Nanobody variants against a DUF1259 domain-containing protein

The target was a DUF1259 domain-containing protein from Thermoactinomycetaceae.

Target sequence (possibly a single domain): MYDWNLESWRQNFYTYYGWPHHYFYRLPQNVVSSPLPAQMRVTSNQQDIKLNANKSLCKIVKEASGLPVKESKGVCQISIHREDLTVLQKGVKLPGEMLSLMLSADIAEINHIAYLTAEFALLQDEVNPVIDRVRQAGLLVSALHNHWIFEKPRILYLHFQGSGNPADLAAGVRQAVNATRFSNR

Starting nanobody, numbered sequentially along the chain: QVQLVESGGGLVQAGGSLRLSCAASGFTGSDNNMHWYRQAPGKEREWVALISSDGSTTFYADSVKGRFTISRDNAKNTVYLQMNSLKPEDTAVYYCNVGSVVGVSSYESYWGQGTQVTVSS

Backbone model:
Amino acid sequence: MYDWNLESWRQNFYTYYGWPHHYFYRLPQNVVSSPLPAQMRVTSNQQDIKLNANKSLCKIVKEASGLPVKESKGVCQISIHREDLTVLQKGVKLPGEMLSLMLSADIAEINHIAYLTAEFALLQDEVNPVIDRVRQAGLLVSALHNHWIFEKPRILYLHFQGSGNPADLAAGVRQAVNATRFSNR
Amino acid sequence: QVQLVESGGGLVQAGGSLRLSCAASGFTGSDNNMHWYRQAPGKEREWVALISSDGSTTFYADSVKGRFTISRDNAKNTVYLQMNSLKPEDTAVYYCNVGSVVGVSSYESYWGQGTQVTVSS
């Protein structure tokens, strides 16, 4: 059993039921020896909290979701325009950009843990199927509300979040997308 | 206690095939996504493949797509990685890993000791 330093892995049971812990990218050690497990490099000032997530994180997110990903300042962004929807406000078709008609998810890695926040613009009959997929992926729903009034069809905005393994987060986003009518195109 | 035991590694010539197995115990494998990772000497561990809890959905790193296939047998609580058309750059220690996304409440990665795959030219 390793220790943690020393004992972080010896207590697998407690960490499994506790708050999220960092998982490492270089650390395979189950045996405590003179060479400690490969250590994450952590710098010591406020710039250390700048996102160090870059090309390798976004590569995982793209590969594990099958969705296009854009990297911006260490954040991996999935942005899908709901071009499958035509939305009228008091009889006037508004551009989707004005209405935030998007399936959006942002993933970043902070201190070696991936974090997800997402906002999906949904039709009413997509809401519960998407929530089912979000919950099945272990993600938390944080809000469901409308942004506008007088729109037809009614658009609801679902927010969800999570943390953990980036491939699992990305796969969860894909499962949520698959529950929308967008995935039928 | 969660335990993951990888097996099936070995020495193989380029173009050859190997099948890795990951036996899981201490949890119900069918409740979790499962992953393969690998770590080559002097490199960071990289994600290779993911399979959903029911086996219906798979994702692969671009470097292995089309050559590797992840599968699972939930009755045996076992995950497999079929590796075909192996290249020297596939040389690495291969690890299986339990997917865990629990919102903000908890998260942990469990790893075994891995299994060595060596692909000679």

All structures and effects on binding described here are a model's predictions, presumably reasonable but never measured.

1. With G103P in CDR3, the nanobody was predicted to bind about as tightly as the starting design, which served as the first reference. The glycine had only grazed target G138 and L140, and the proline made no lasting contact in a shifted pose. There was apparently little to lose here, and the substitution was not kept.

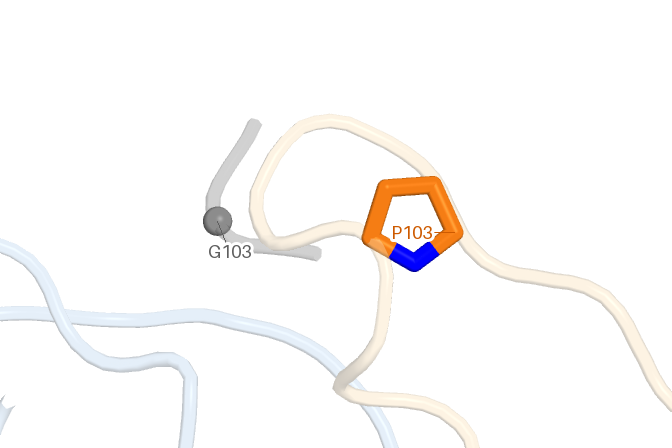
G103P, with no target residue near enough to draw; close-ups show the old side chain in gray, the new one in orange and target residues in blue. Here and below, any dashes link polar atoms that lie close in one sampled model; the text follows the consensus of the predictions, so the two can differ.

2. The CDR2 variant F59H was predicted to bind far more weakly. The phenylalanine had rested against target A64, S65, A171 and R174, whereas the variant could not be placed on the target with confidence. Histidine is smaller and more polar, and probably made a poor cover for this helical patch with its two alanines. The binder retained F59.

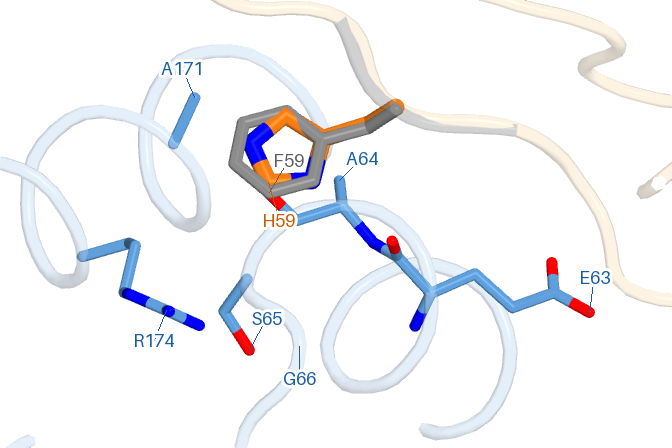
F59H among target E63, A64, S65, G66, A171 and R174.

3. Combining N33R in CDR1 with Y107L in CDR3 made predicted binding much weaker. In the reference, binder N33 hydrogen-bonded to target D168 and binder Y107 lay against target G164, but the variant had no reliable pose. Arginine may have been too long to replace the asparagine despite its favorable charge, or leucine may have fitted less well than a flat ring. The two effects could not be separated, and both substitutions were dropped.

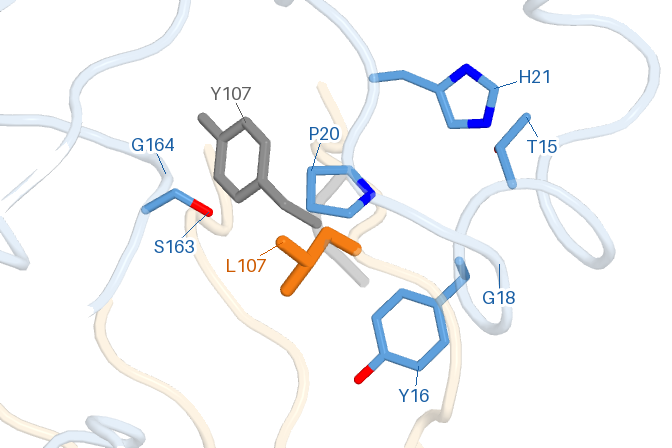
Y107L, with target residues including P20, H21, S163 and G164.

4. Y107F left predicted binding essentially unchanged. The pose shifted, and the phenylalanine stayed on target G164 while also reaching I113 and S163. The tyrosine hydroxyl therefore seemed dispensable in this background, but removing it brought no advantage and the reference stood.

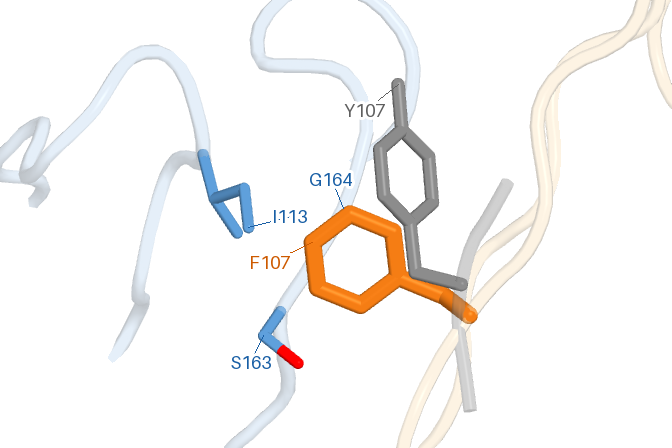
Y107F beside target I113, S163 and G164.

5. The CDR3 variant S106R was predicted to bind about as well as the reference. The serine had brushed target P20, and the arginine found no steady partner as the pose moved. Its added length and charge apparently went unused, and it was not carried forward.

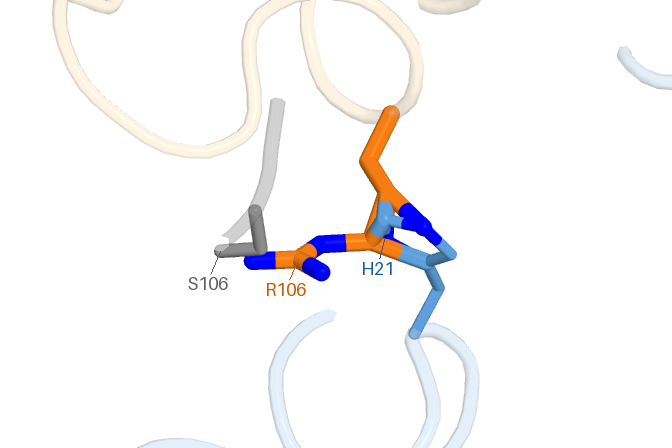
S106R near target H21.

6. With L50R in CDR2, the nanobody was predicted to bind far more weakly. The leucine had been seated on target A167, D168 and A171, and no dependable pose emerged with arginine. Although a salt bridge to target D168 might look attractive, the flanking alanines probably suited a compact hydrophobic side chain better than a long charged one. The leucine stayed.

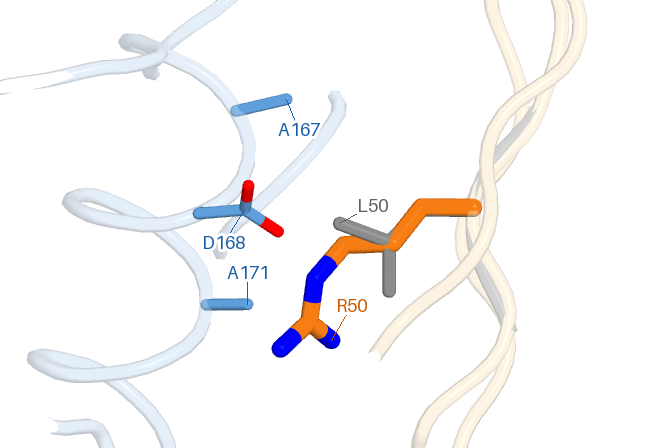
L50R with target A167, D168 and A171.

7. A variant carrying L50A in CDR2 and V101R in CDR3 was expected to bind much more weakly, and was set aside. Binder L50 had covered target A167, D168 and A171, while binder V101 had leaned on target D168 and L169. The new complex was too uncertain for its contacts to be read. Alanine may have left a gap against the target helix, though this pair alone could not show which substitution was responsible.

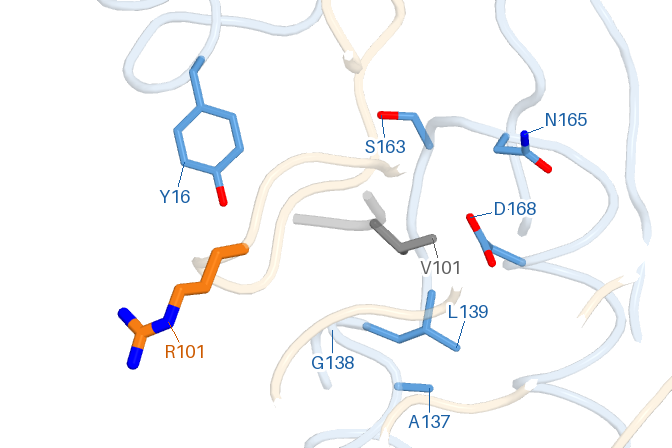
V101R, with target residues including A137, G138, L139 and D168.

8. V101R together with S105L, both in CDR3, was predicted to bind more tightly, and this variant became the reference. The arginine exchanged the valine's packing on target D168 and L169 for glancing contacts with A137, G138, L139 and S163. The leucine just reached target S163, where the serine had had no steady contact. As the pose shifted, target N165 gained packing from binder H35 and a hydrogen bond from binder N97, which may have mattered more than either new side chain's own contacts. Neither substitution could be credited alone, but the tolerance of arginine here pointed to L50A as the likelier problem in variant 7.

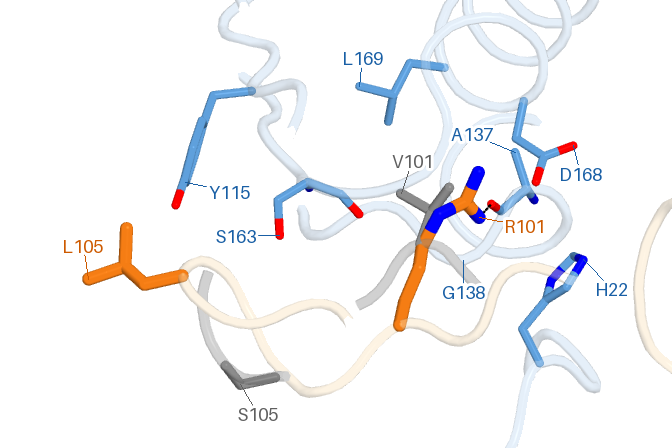
V101R and S105L, with target residues including A137, G138, S163, D168 and L169.

9. Adding S106F made no appreciable difference to predicted binding. Unlike the serine, which had no stable contact in the new reference, the phenylalanine settled against target P37 in an altered pose. Aromatic rings often pair well with proline, but this extra contact gave no net benefit and the substitution was not kept.

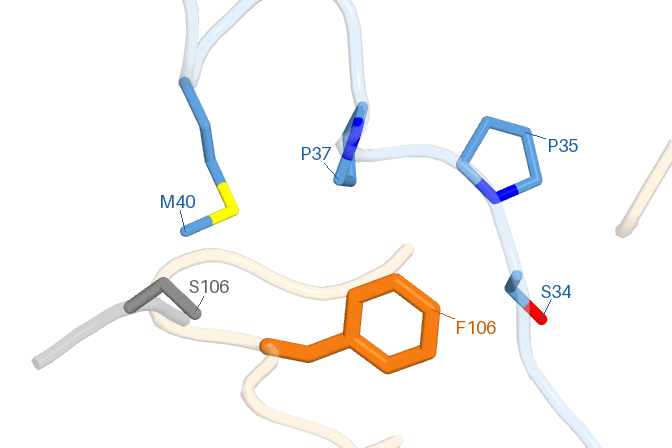
S106F beside target S34, P35, P37 and M40.

10. Predicted binding was far weaker for N33S combined with L105N. Binder N33 had both hydrogen-bonded to and packed against target D168, whereas binder L105 had only skimmed target S163. The variant gave no trustworthy pose. Since position 105 had already accommodated a polar serine, the likelier cause was a side chain at binder position 33 too short to reach the aspartate, although no variant isolated it. The reference was unchanged.

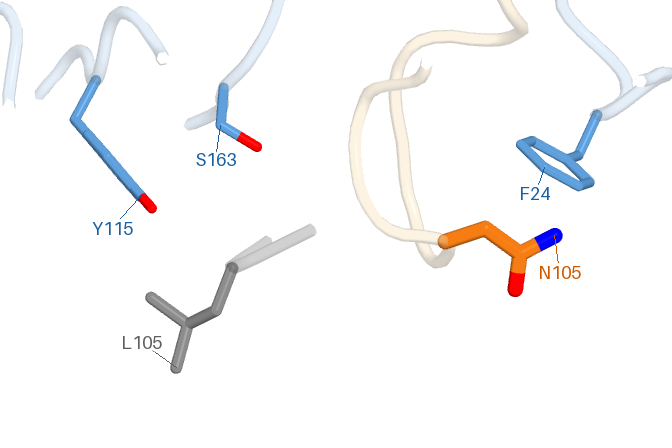
L105N with target F24, Y115 and S163.

11. The CDR3 pair V102R and L105G was predicted to bind neither more tightly nor more weakly. In a shifted pose, the arginine lay against target Q136, where the valine had had no regular partner, and the glycine lightly touched target L140 and S163. A small gain may have offset the removal of the leucine side chain, or both changes may have mattered little. Neither was retained.

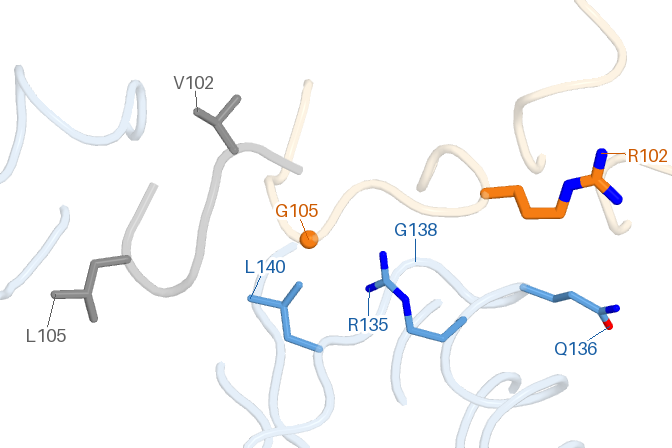
L105G and V102R near target R135, Q136, G138 and L140.

12. With G29F in CDR1, the nanobody was predicted to bind more tightly, and the substitution joined V101R and S105L in the reference. The pose moved, but neither residue made steady contact with the target, so the contacts did not explain the gain. Replacing a flexible glycine might have helped to shape the loop.

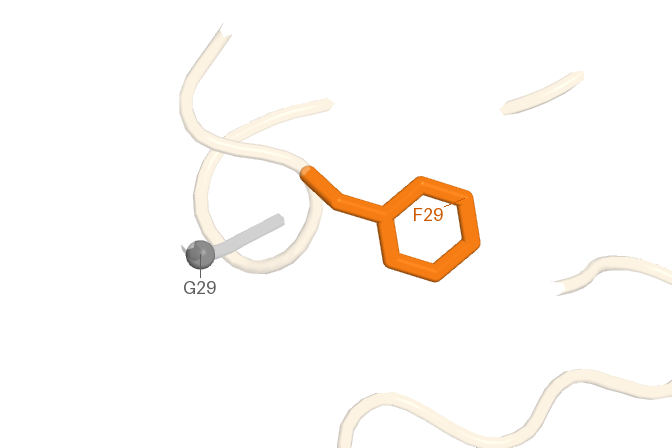
G29F, with no target residue close enough to be shown.

13. S100V in CDR3 gave tighter predicted binding and was carried into the reference. Neither the serine nor the valine held a contact with the target in this background. The pose shifted, however, and binder L105 gained packing against target G162 and a backbone hydrogen bond to target S163. The β-branched valine may have acted indirectly, favoring a loop conformation that lay along this target strand.

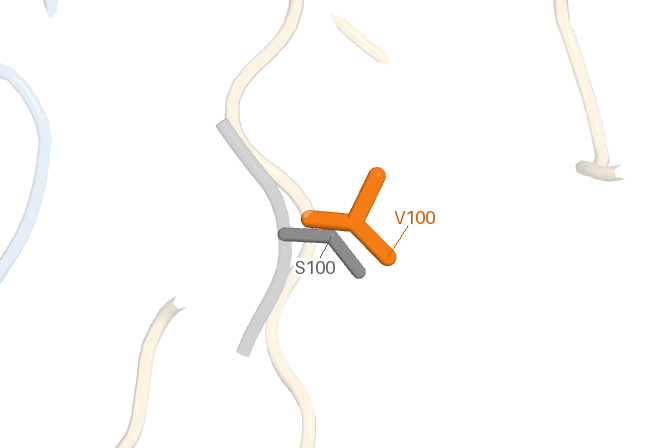
S100V, with no target residue within drawing distance.

14. The Y107N variant was predicted to bind more weakly. By this stage the tyrosine lay over target G164 and N165 and hydrogen-bonded to the backbone of N165. In the shifted pose, the asparagine still met target G164 but bonded to the backbone of S163 instead, and binder L105 lost its packing on target G162. Together with the neutral Y107F result, this suggested that an aromatic ring offered something a replacement hydrogen bond could not. The tyrosine was kept.

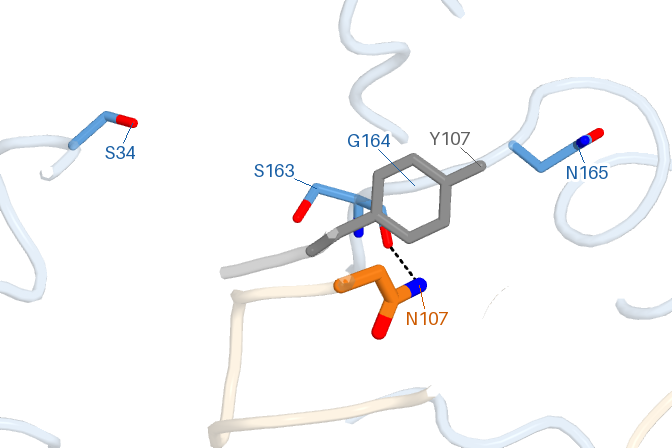
Y107N with target S34, S163, G164 and N165.

15. Introducing L50W and S106Y together made predicted binding far weaker, and neither was adopted. The tryptophan still packed against target A167 and A171 and formed a hydrogen bond to D168, while the tyrosine lost the serine's faint contacts with target S34 and S163. The pose changed, removing the packing of binder N33 on target D168 and of binder L105 on target G162. Because position 106 had tolerated arginine and phenylalanine, the likelier explanation was that the bulky indole displaced other parts of the interface.

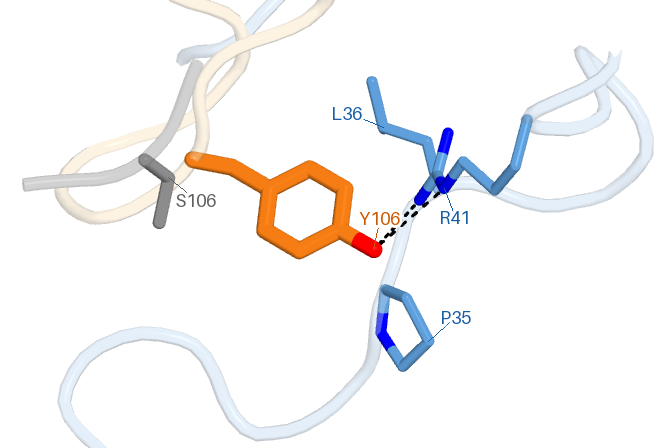
S106Y near target P35, L36 and R41.

The best design overall was variant 13, which carried G29F, S100V, V101R and S105L. It was predicted to bind far more tightly than the starting nanobody, and its interface was modelled with confidence.

Final sequence: QVQLVESGGGLVQAGGSLRLSCAASGFTFSDNNMHWYRQAPGKEREWVALISSDGSTTFYADSVKGRFTISRDNAKNTVYLQMNSLKPEDTAVYYCNVGVRVGVLSYESYWGQGTQVTVSS

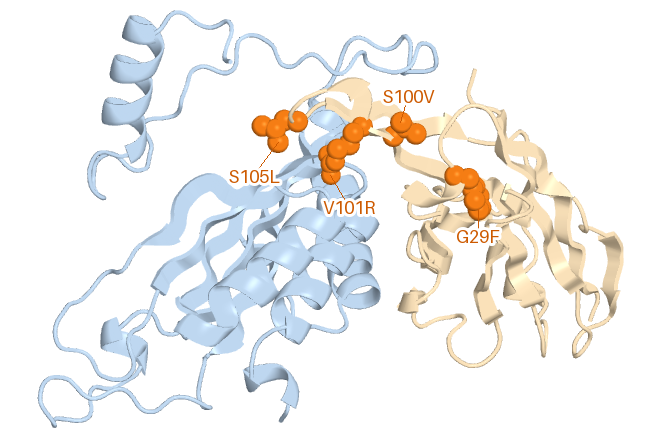
The whole final complex, with the target in pale blue, the binder in pale orange and the side chains that differ from the start as orange spheres.

The predictions favored a binder that covered the target's helices with hydrophobic side chains. Binder W47 lay on target I60, E63, A64 and A167, binder L50 on target A167, D168 and A171, and binder F59 on target A64, S65, A171 and R174. Beside these sat a polar network in which binder N33 and H35 hydrogen-bonded to target D168, and binder Y37 and N97 to target N165. Binder H35, Y37, W47 and N97 were never varied, so the case for them rested on modelled contacts alone.

In CDR3, the predictions favored R101 and L105, which arrived together. In the final model the arginine bonded to the backbone of target G138, and the leucine packed against target L140 and G162 with a backbone hydrogen bond to S163. An aromatic ring at binder position 107 suited the surface at target G164. Binder F29 and V100 helped without steady contacts of their own, while single substitutions at positions 103 and 106 made little difference.

The changes to avoid, according to the predictions, were histidine at binder position 59, a small polar residue at 107 and arginine at 50. Shrinking or enlarging binder L50 and replacing N33 also looked unfavorable, although those changes were seen only in pairs. The best-supported choices were asparagine at 33, a medium-sized aliphatic side chain at 50, a nonpolar ring at 59 and an aromatic residue at 107.